# Shaping a nanobody against VapC

The target is the bacterial tRNA(fMet)-specific endonuclease VapC: MQRYLLDTNAIIYLIGGRLAGPLPAGRYSFSVISEIELLSFPGLSAEDDQKITELLALLDRVELTQAVRFEAITLRKQKRFKLPDAIIAASAINRNATLFTNDQAFYVTSGLTVQPLKLISPS

The starting nanobody is: QVQLQESGGGLVQAGGSLRLSCAASGTLSYILMRGWYRQAPGKEREFVAAIYSGGVISYADSVKGRFTISRDNAKNTVYLQMNSLKPEDTAVYYCAVAFIRRDSGEILSYWGQGTQVTVSS

Predicted structure:
Amino acid sequence: MQRYLLDTNAIIYLIGGRLAGPLPAGRYSFSVISEIELLSFPGLSAEDDQKITELLALLDRVELTQAVRFEAITLRKQKRFKLPDAIIAASAINRNATLFTNDQAFYVTSGLTVQPLKLISPS
Amino acid sequence: QVQLQESGGGLVQAGGSLRLSCAASGTLSYILMRGWYRQAPGKEREFVAAIYSGGVISYADSVKGRFTISRDNAKNTVYLQMNSLKPEDTAVYYCAVAFIRRDSGEILSYWGQGTQVTVSS
């Protein structure tokens, strides 16, 4: 079964109705870093907090385990990742998951499969 | 197992109206999106309209003001009301759904087989 990991913006696009197509079938995960980023966003409404919380409860949370930390350290030695990005990439590698992201920082990363998200044109 | 059945396509004169239906068989747990896409001959499949979790509705710019997406959750059905049809709307229209299975956390995605809409000038 195909595995995917959503970066922080991918989750925003999913909840906000910005994706141009249905997500492919598979098992979906997210990094605990993305959870922190989403739920700490300034001005987050109670409605949006509830939507994020409900969605994330249904997905596979990747914790900052020893295995994830070791992989993040390796990635930062090979490439100048910002720390949150290194943990997100390490989380995808830990799950053998394709990372859904439009952030170019993740592209051409050893051991990481990346796929862009097709977005609806802004209206 | 989920199957999608589109209906309501056909031939209509420009300026006319059609209503598409997409009925889902089976259990849809946490619905992420239900929507309509279309593919004209020689072109890529393109987004038309969708209802997302939380009730967010999005439309392609080319159909805003003419098409209305709606749903009947009791019937597991999504509709596309197409008004003021143009020859450019001629395409095969596909229904799509994505949802999360609560028991496994998997996302499942399904497409219908499509229904032809032909708008004559």

The site centres on VapC's loop from Gly17 to Ala25, with helical Leu14, Ile15 and Leu58, the strand from Gly26 to Tyr28, and the tail around Ile120. Numbering runs sequentially along each chain, not by an antibody scheme.

Every structure and effect on binding here is computed, not measured. Each mutant edits the nanobody and is compared with the parent sequence, the best design so far.

## 1. What does Val56Tyr + Tyr59Leu do?

In CDR2, Val56 grazes VapC's Ile15, Gly16, Gly17 and Lys51, and Tyr59 brushes its Ile120. The mutant comes out far behind in the prediction. It has no reliable modelled placement, so contacts cannot explain why.

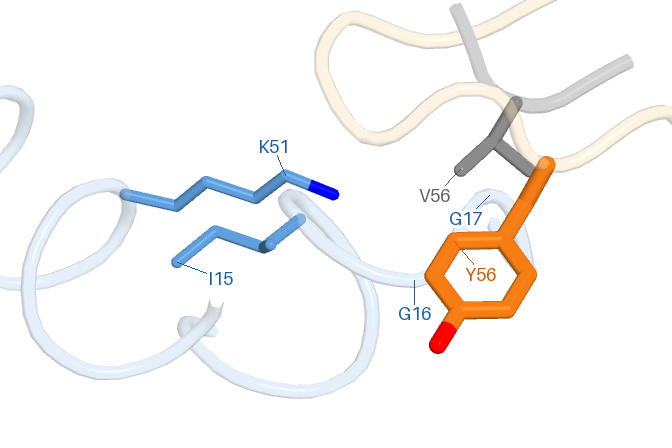
Val56Tyr, with the old side chain gray, the new one orange, and VapC's Ile15, Gly16, Gly17 and Lys51 blue. Here and below, any dashes link polar atoms that lie close in one sampled model; some don't hold up in repeat predictions, and the text doesn't count them.

## 2. How does Ser109Tyr fare?

Ser109 in CDR3 hydrogen-bonds to the backbone of VapC's Leu23. The prediction puts this mutant far behind. Tyrosine keeps the bond and packs against target Pro22 and Leu23, but the nanobody's Tyr37 loses its packing with target Ala20 and Gly21. The bulky ring may shift how the loop sits against the framework.

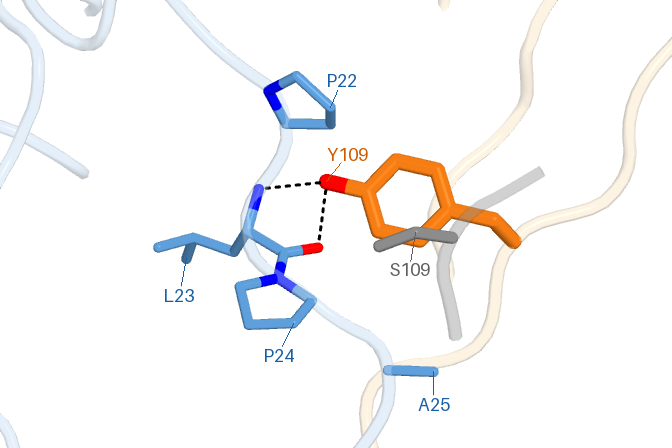
Ser109Tyr beside VapC's Pro22 to Ala25.

## 3. What comes of Tyr30Phe + Ile107Phe?

Tyr30 in CDR1 rests on VapC's Leu58. Ile107 in CDR3 lies against target Leu23 and Tyr28 and pairs backbones with Gly26. This mutant lands far behind. Those contacts all persist, and Phe107 even adds target Leu59, so they leave the result unexplained.

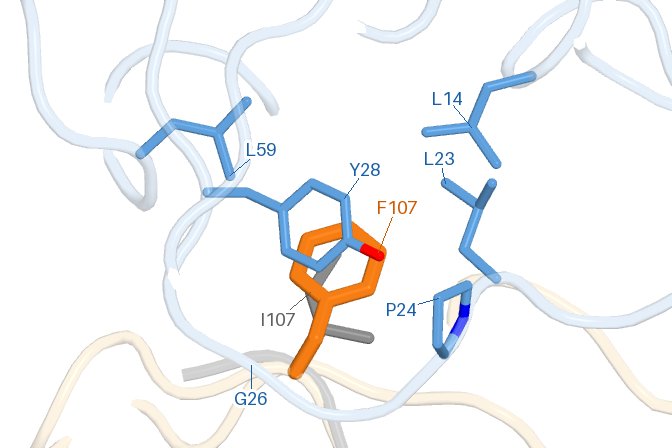
Ile107Phe among VapC's Leu23, Gly26, Tyr28 and Leu59.

## 4. What about Tyr30Phe + Ala98Ile?

Tyr30 leans on VapC's Leu58, while Ala98 in CDR3 just reaches its Pro22. The pair falls far behind in the prediction, with no dependable docking. Both mutants carrying Phe30 trail, so the tyrosine hydroxyl may matter, but neither isolates that edit.

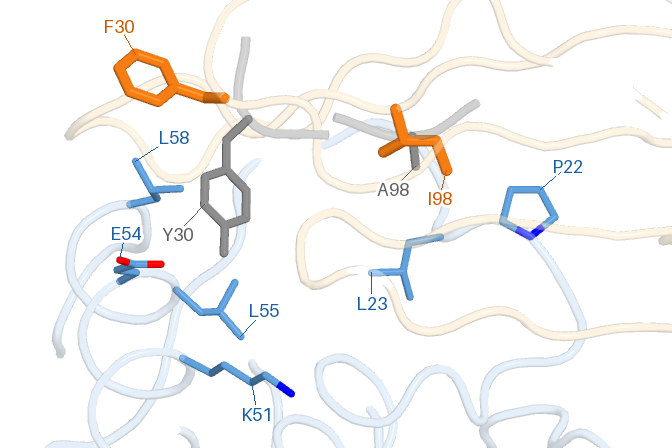
Tyr30Phe + Ala98Ile with VapC's Pro22, Leu23, Leu55 and Leu58.

## 5. Where does Tyr52Asn + Ser109Ala land?

Tyr52 in CDR2 covers VapC's Gly17 and hydrogen-bonds to its Leu19 backbone; Ser109 bonds to its Leu23 backbone. The mutant comes out far behind, and its position on the target is uncertain. Removing a ring and both hydroxyls may leave too little to hold the loop.

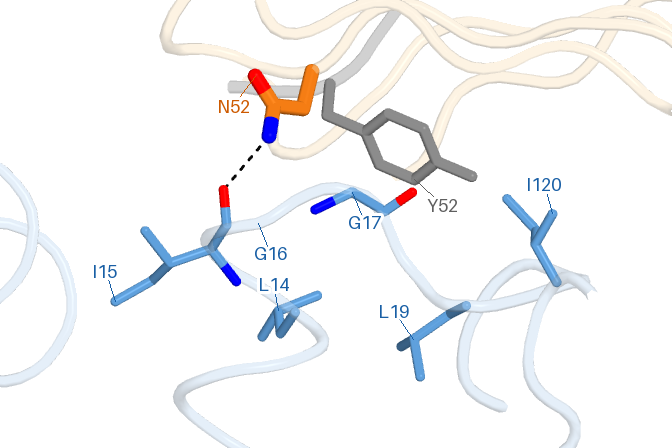
Tyr52Asn near VapC's Leu14, Gly17, Leu19 and Ile120.

## 6. What does Ser58Gln change?

Ser58 in CDR2 hydrogen-bonds to the backbone of VapC's Gly17. Glutamine comes out behind in the prediction. It lies against Gly17 and bonds to the target's Gly16 backbone instead, suggesting that the shorter serine better fits the spacing.

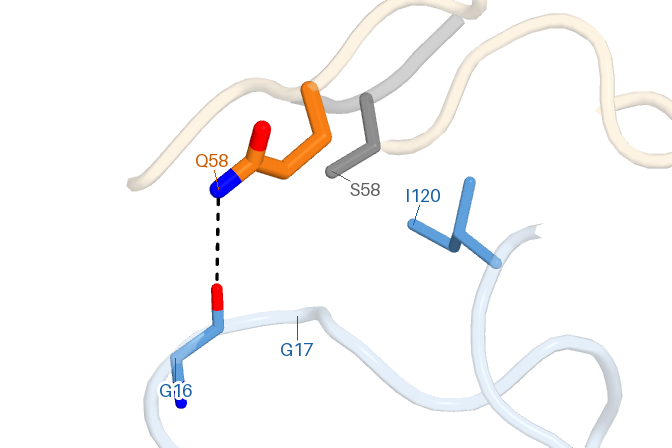
Ser58Gln with VapC's Gly16, Gly17 and Ile120.

## 7. How does Gly54Ser + Ser58Gly compare?

Gly54 in CDR2 skims VapC's Lys51, and Ser58 holds its Gly17 backbone. The mutant finishes far behind the parent sequence. Ser54 bonds to the target's Ile15 backbone and meets Lys51, but the Gly17 bond disappears, and the nanobody's Tyr37 lets go of target Ala20. These losses may outweigh the gains.

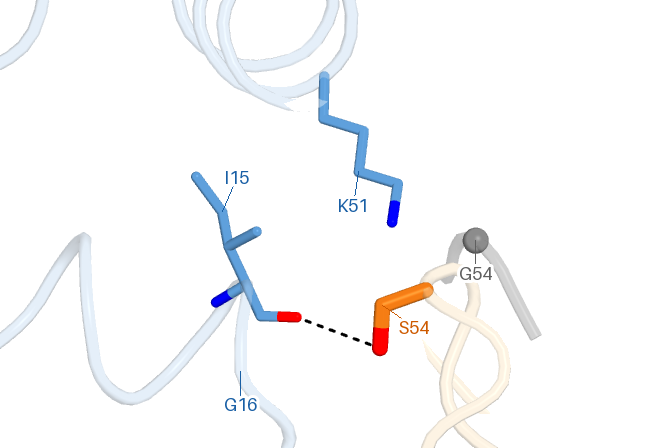
Gly54Ser beside VapC's Ile15, Gly16 and Lys51.

## 8. What happens with Ser58Ala?

This edit removes only the hydroxyl that bonds to VapC's Gly17. The prediction places it behind. Alanine merely brushes target Gly17 and Ile120, with no changes elsewhere, which is the cleanest hint that the serine's hydrogen bond contributes.

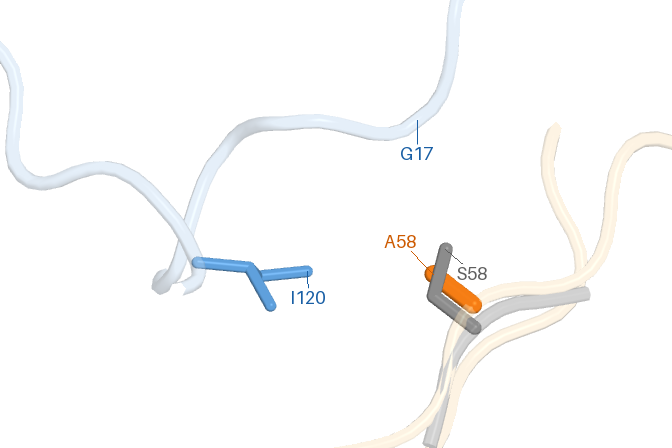
Ser58Ala with VapC's Gly17 and Ile120.

## 9. What does Tyr52Phe do?

Tyr52 sets its ring against VapC's Gly17 and bonds to its Leu19 backbone. The mutant comes out ahead in the prediction and becomes the parent sequence. Phenylalanine gives up the bond, keeps Gly17 and gains target Ile120. Nonpolar packing seems more useful here than the hydroxyl, which must shed water to enter the interface.

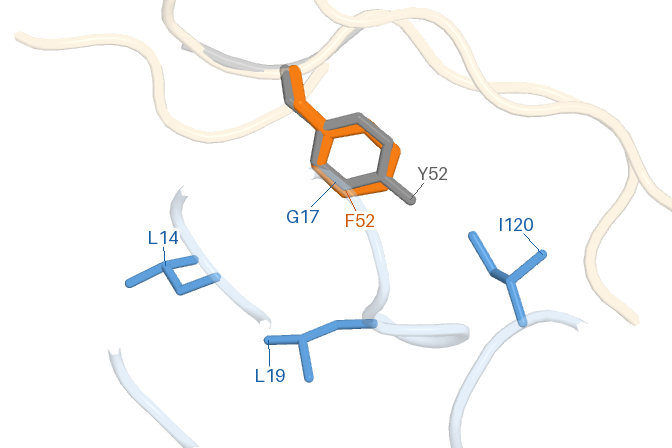
Tyr52Phe among VapC's Leu14, Gly17, Leu19 and Ile120.

## 10. How does Met33Gln + Ile107Val fare?

In this parent sequence, Met33 in CDR1 only grazes VapC's Pro22, while Ile107 pairs with its Gly26 backbone and rests on Tyr28. The mutant moves ahead, and both edits carry forward.

Gln33 hydrogen-bonds to the target's Leu19 backbone, and Val107 keeps the strand contacts. The nanobody's Phe52, Ala98 and Ser109 gain packing along the target loop, though Tyr37 releases target Ala20 and Phe52 leaves Ile120. The loop may sit better overall, but neither edit can be credited alone.

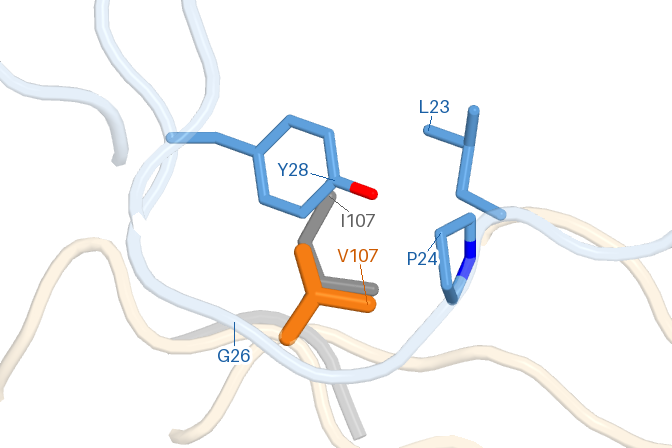
Ile107Val beside VapC's Leu23, Pro24, Gly26 and Tyr28.

## 11. What comes of Gly54Glu + Ser109Phe?

Gly54 lightly touches VapC's Lys51, and Ser109 bonds to its Leu23 backbone while nestling against Pro24 and Ala25. The prediction leaves this pair far behind, without a trustworthy complex. Crowding at position 109 would fit the earlier tyrosine result, though the glutamate may also contribute.

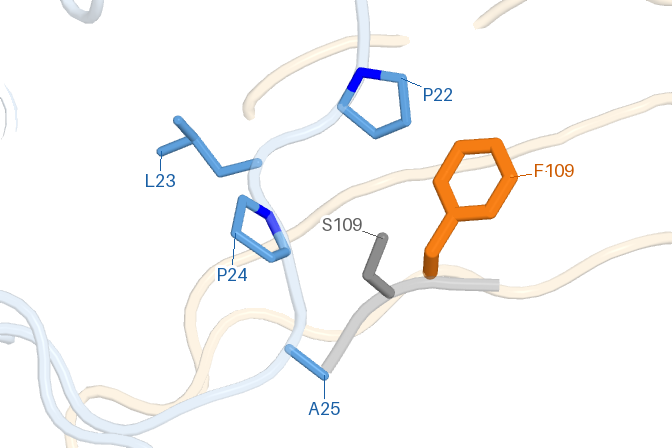
Ser109Phe with VapC's Pro22 to Ala25.

## 12. Where does Leu32Ile + Ala98Met land?

Leu32 in CDR1 contacts VapC's Leu14, and Ala98 sits against its Pro22. This mutant comes out behind. Both contacts survive and Met98 adds target Leu23, but the nanobody's Gln33 and Phe52 lose target Leu19, and Ser109 loses Pro24. The longer methionine may nudge the loop away from these partners.

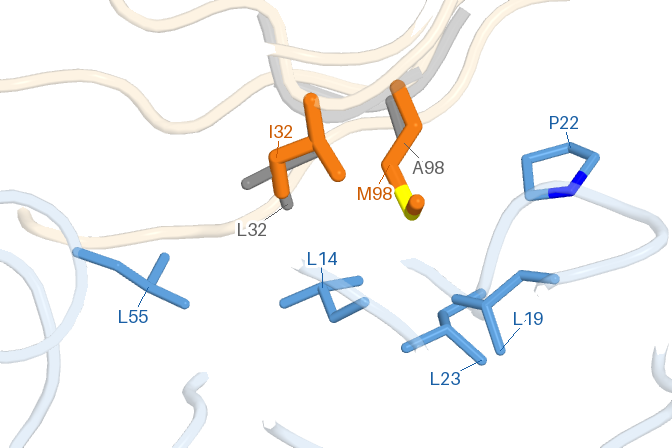
Leu32Ile + Ala98Met near VapC's Leu14, Leu19, Pro22 and Leu23.

## 13. What about Ser53Val + Ser104Pro?

Ser53 in CDR2 makes slight contact with VapC's Ile15, as Ser104 in CDR3 now does with its Arg27. The pair comes out ahead in the prediction and becomes the parent sequence.

Val53 packs against target Leu14 and Ile15, and the nanobody's Phe52 also reaches Leu14. Pro104 only skims target Arg27 and Leu58 to Asp60. Valine plausibly covers a hydrophobic patch while proline stiffens CDR3, but their effects are not separated.

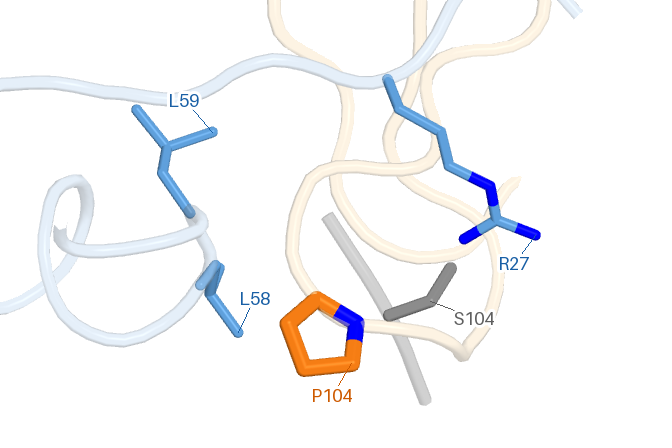
Ser104Pro beside VapC's Arg27, Leu58 and Leu59.

## 14. What does Asp103Gly + Pro104Ala change?

Asp103 in CDR3 forms a salt bridge with VapC's Arg27, which Pro104 also brushes. The mutant comes out about level and is not kept. The bridge goes, as does a bond from framework Asp61 to target Ser123, but Ala104 pairs backbones with target Leu58, perhaps compensating.

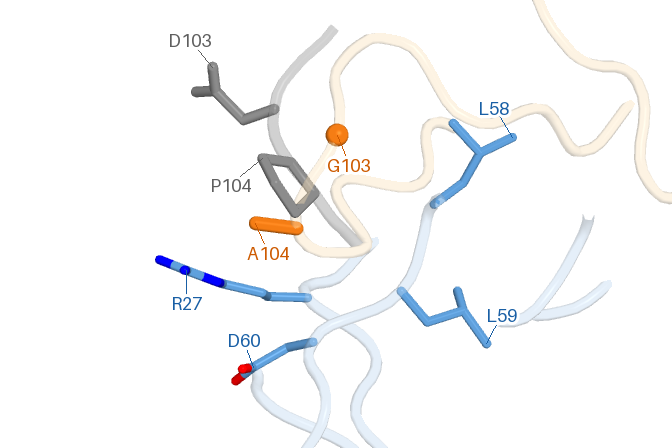
Asp103Gly + Pro104Ala with VapC's Arg27 and Leu58 to Asp60.

## 15. How does Ser58Thr + Gly105Asn compare?

The nanobody's Ser58 bonds to VapC's Gly17, and Gly105 in CDR3 pairs backbones with target Tyr28 and Leu58. The prediction is roughly unchanged, so the parent sequence stays. Thr58 keeps its bond and adds target Ile120. Asn105 bonds to Leu58 but not Tyr28, and Asp61 loses its bond to target Ser123. Gains and losses may cancel.

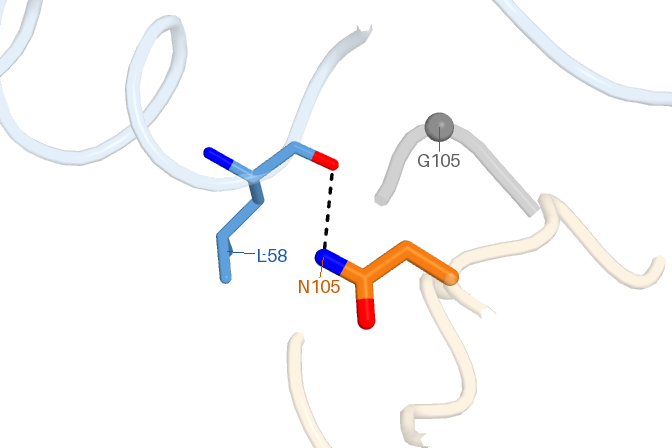
Gly105Asn near VapC's Leu58, with the old binder laid onto the new pose.

## 16. What happens with Val56Ile?

Val56 grazes VapC's Ile15, Gly16, Gly17 and Lys51. Isoleucine finishes about even and is not carried forward. It too only skims target Ile15 to Gly17, so the extra carbon probably buries little surface.

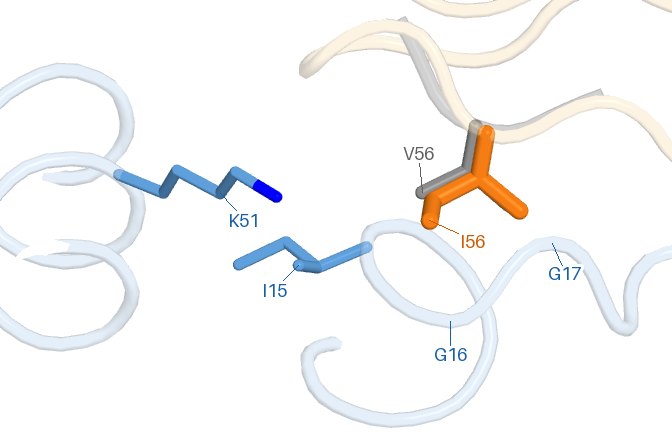
Val56Ile beside VapC's Ile15, Gly16, Gly17 and Lys51.

## What VapC wants from a binder

The best design is mutant 13, which carries Met33Gln + Tyr52Phe + Ser53Val + Ser104Pro + Ile107Val. It comes out far ahead of the start in the prediction, with a confidently modelled interface.

Its sequence is: QVQLQESGGGLVQAGGSLRLSCAASGTLSYILQRGWYRQAPGKEREFVAAIFVGGVISYADSVKGRFTISRDNAKNTVYLQMNSLKPEDTAVYYCAVAFIRRDPGEVLSYWGQGTQVTVSS

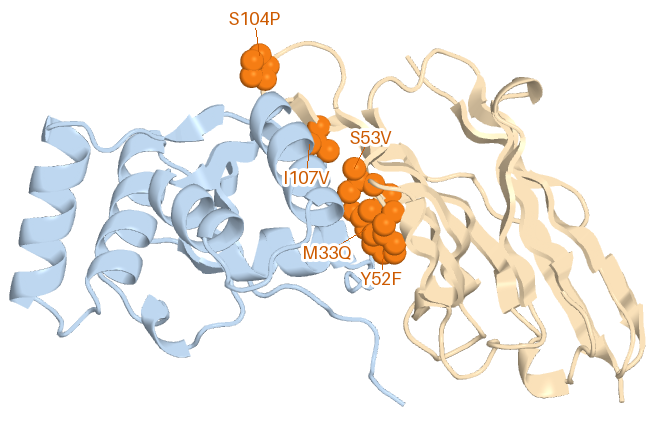
The final complex, with VapC pale blue, the nanobody pale orange, and side chains that differ from the start as orange spheres.

The predictions favor nonpolar cover for VapC's Leu14 and Ile15, supplied by the nanobody's Leu32, Phe52 and Val53. Framework aromatics Tyr37, Phe47 and Trp111 cradle target Ala20 to Pro22, while Tyr30 and Ile100 meet target Leu58.

They also favor compact residues that bond to the target's backbone: serine at 58, or possibly threonine, for Gly17, and serine at 109 for Leu23. Val107, favored together with Gln33, pairs with target Gly26 through its own backbone.

The changes to avoid are aromatic rings at nanobody position 109 and loss of the short hydroxyl side chain at 58. Larger residues at 98, phenylalanine at 30 or 107, and asparagine at 52 are suspect too, though they appear only in paired edits. Extra contacts tend not to help the prediction when they cost the nanobody its existing hold on the loop.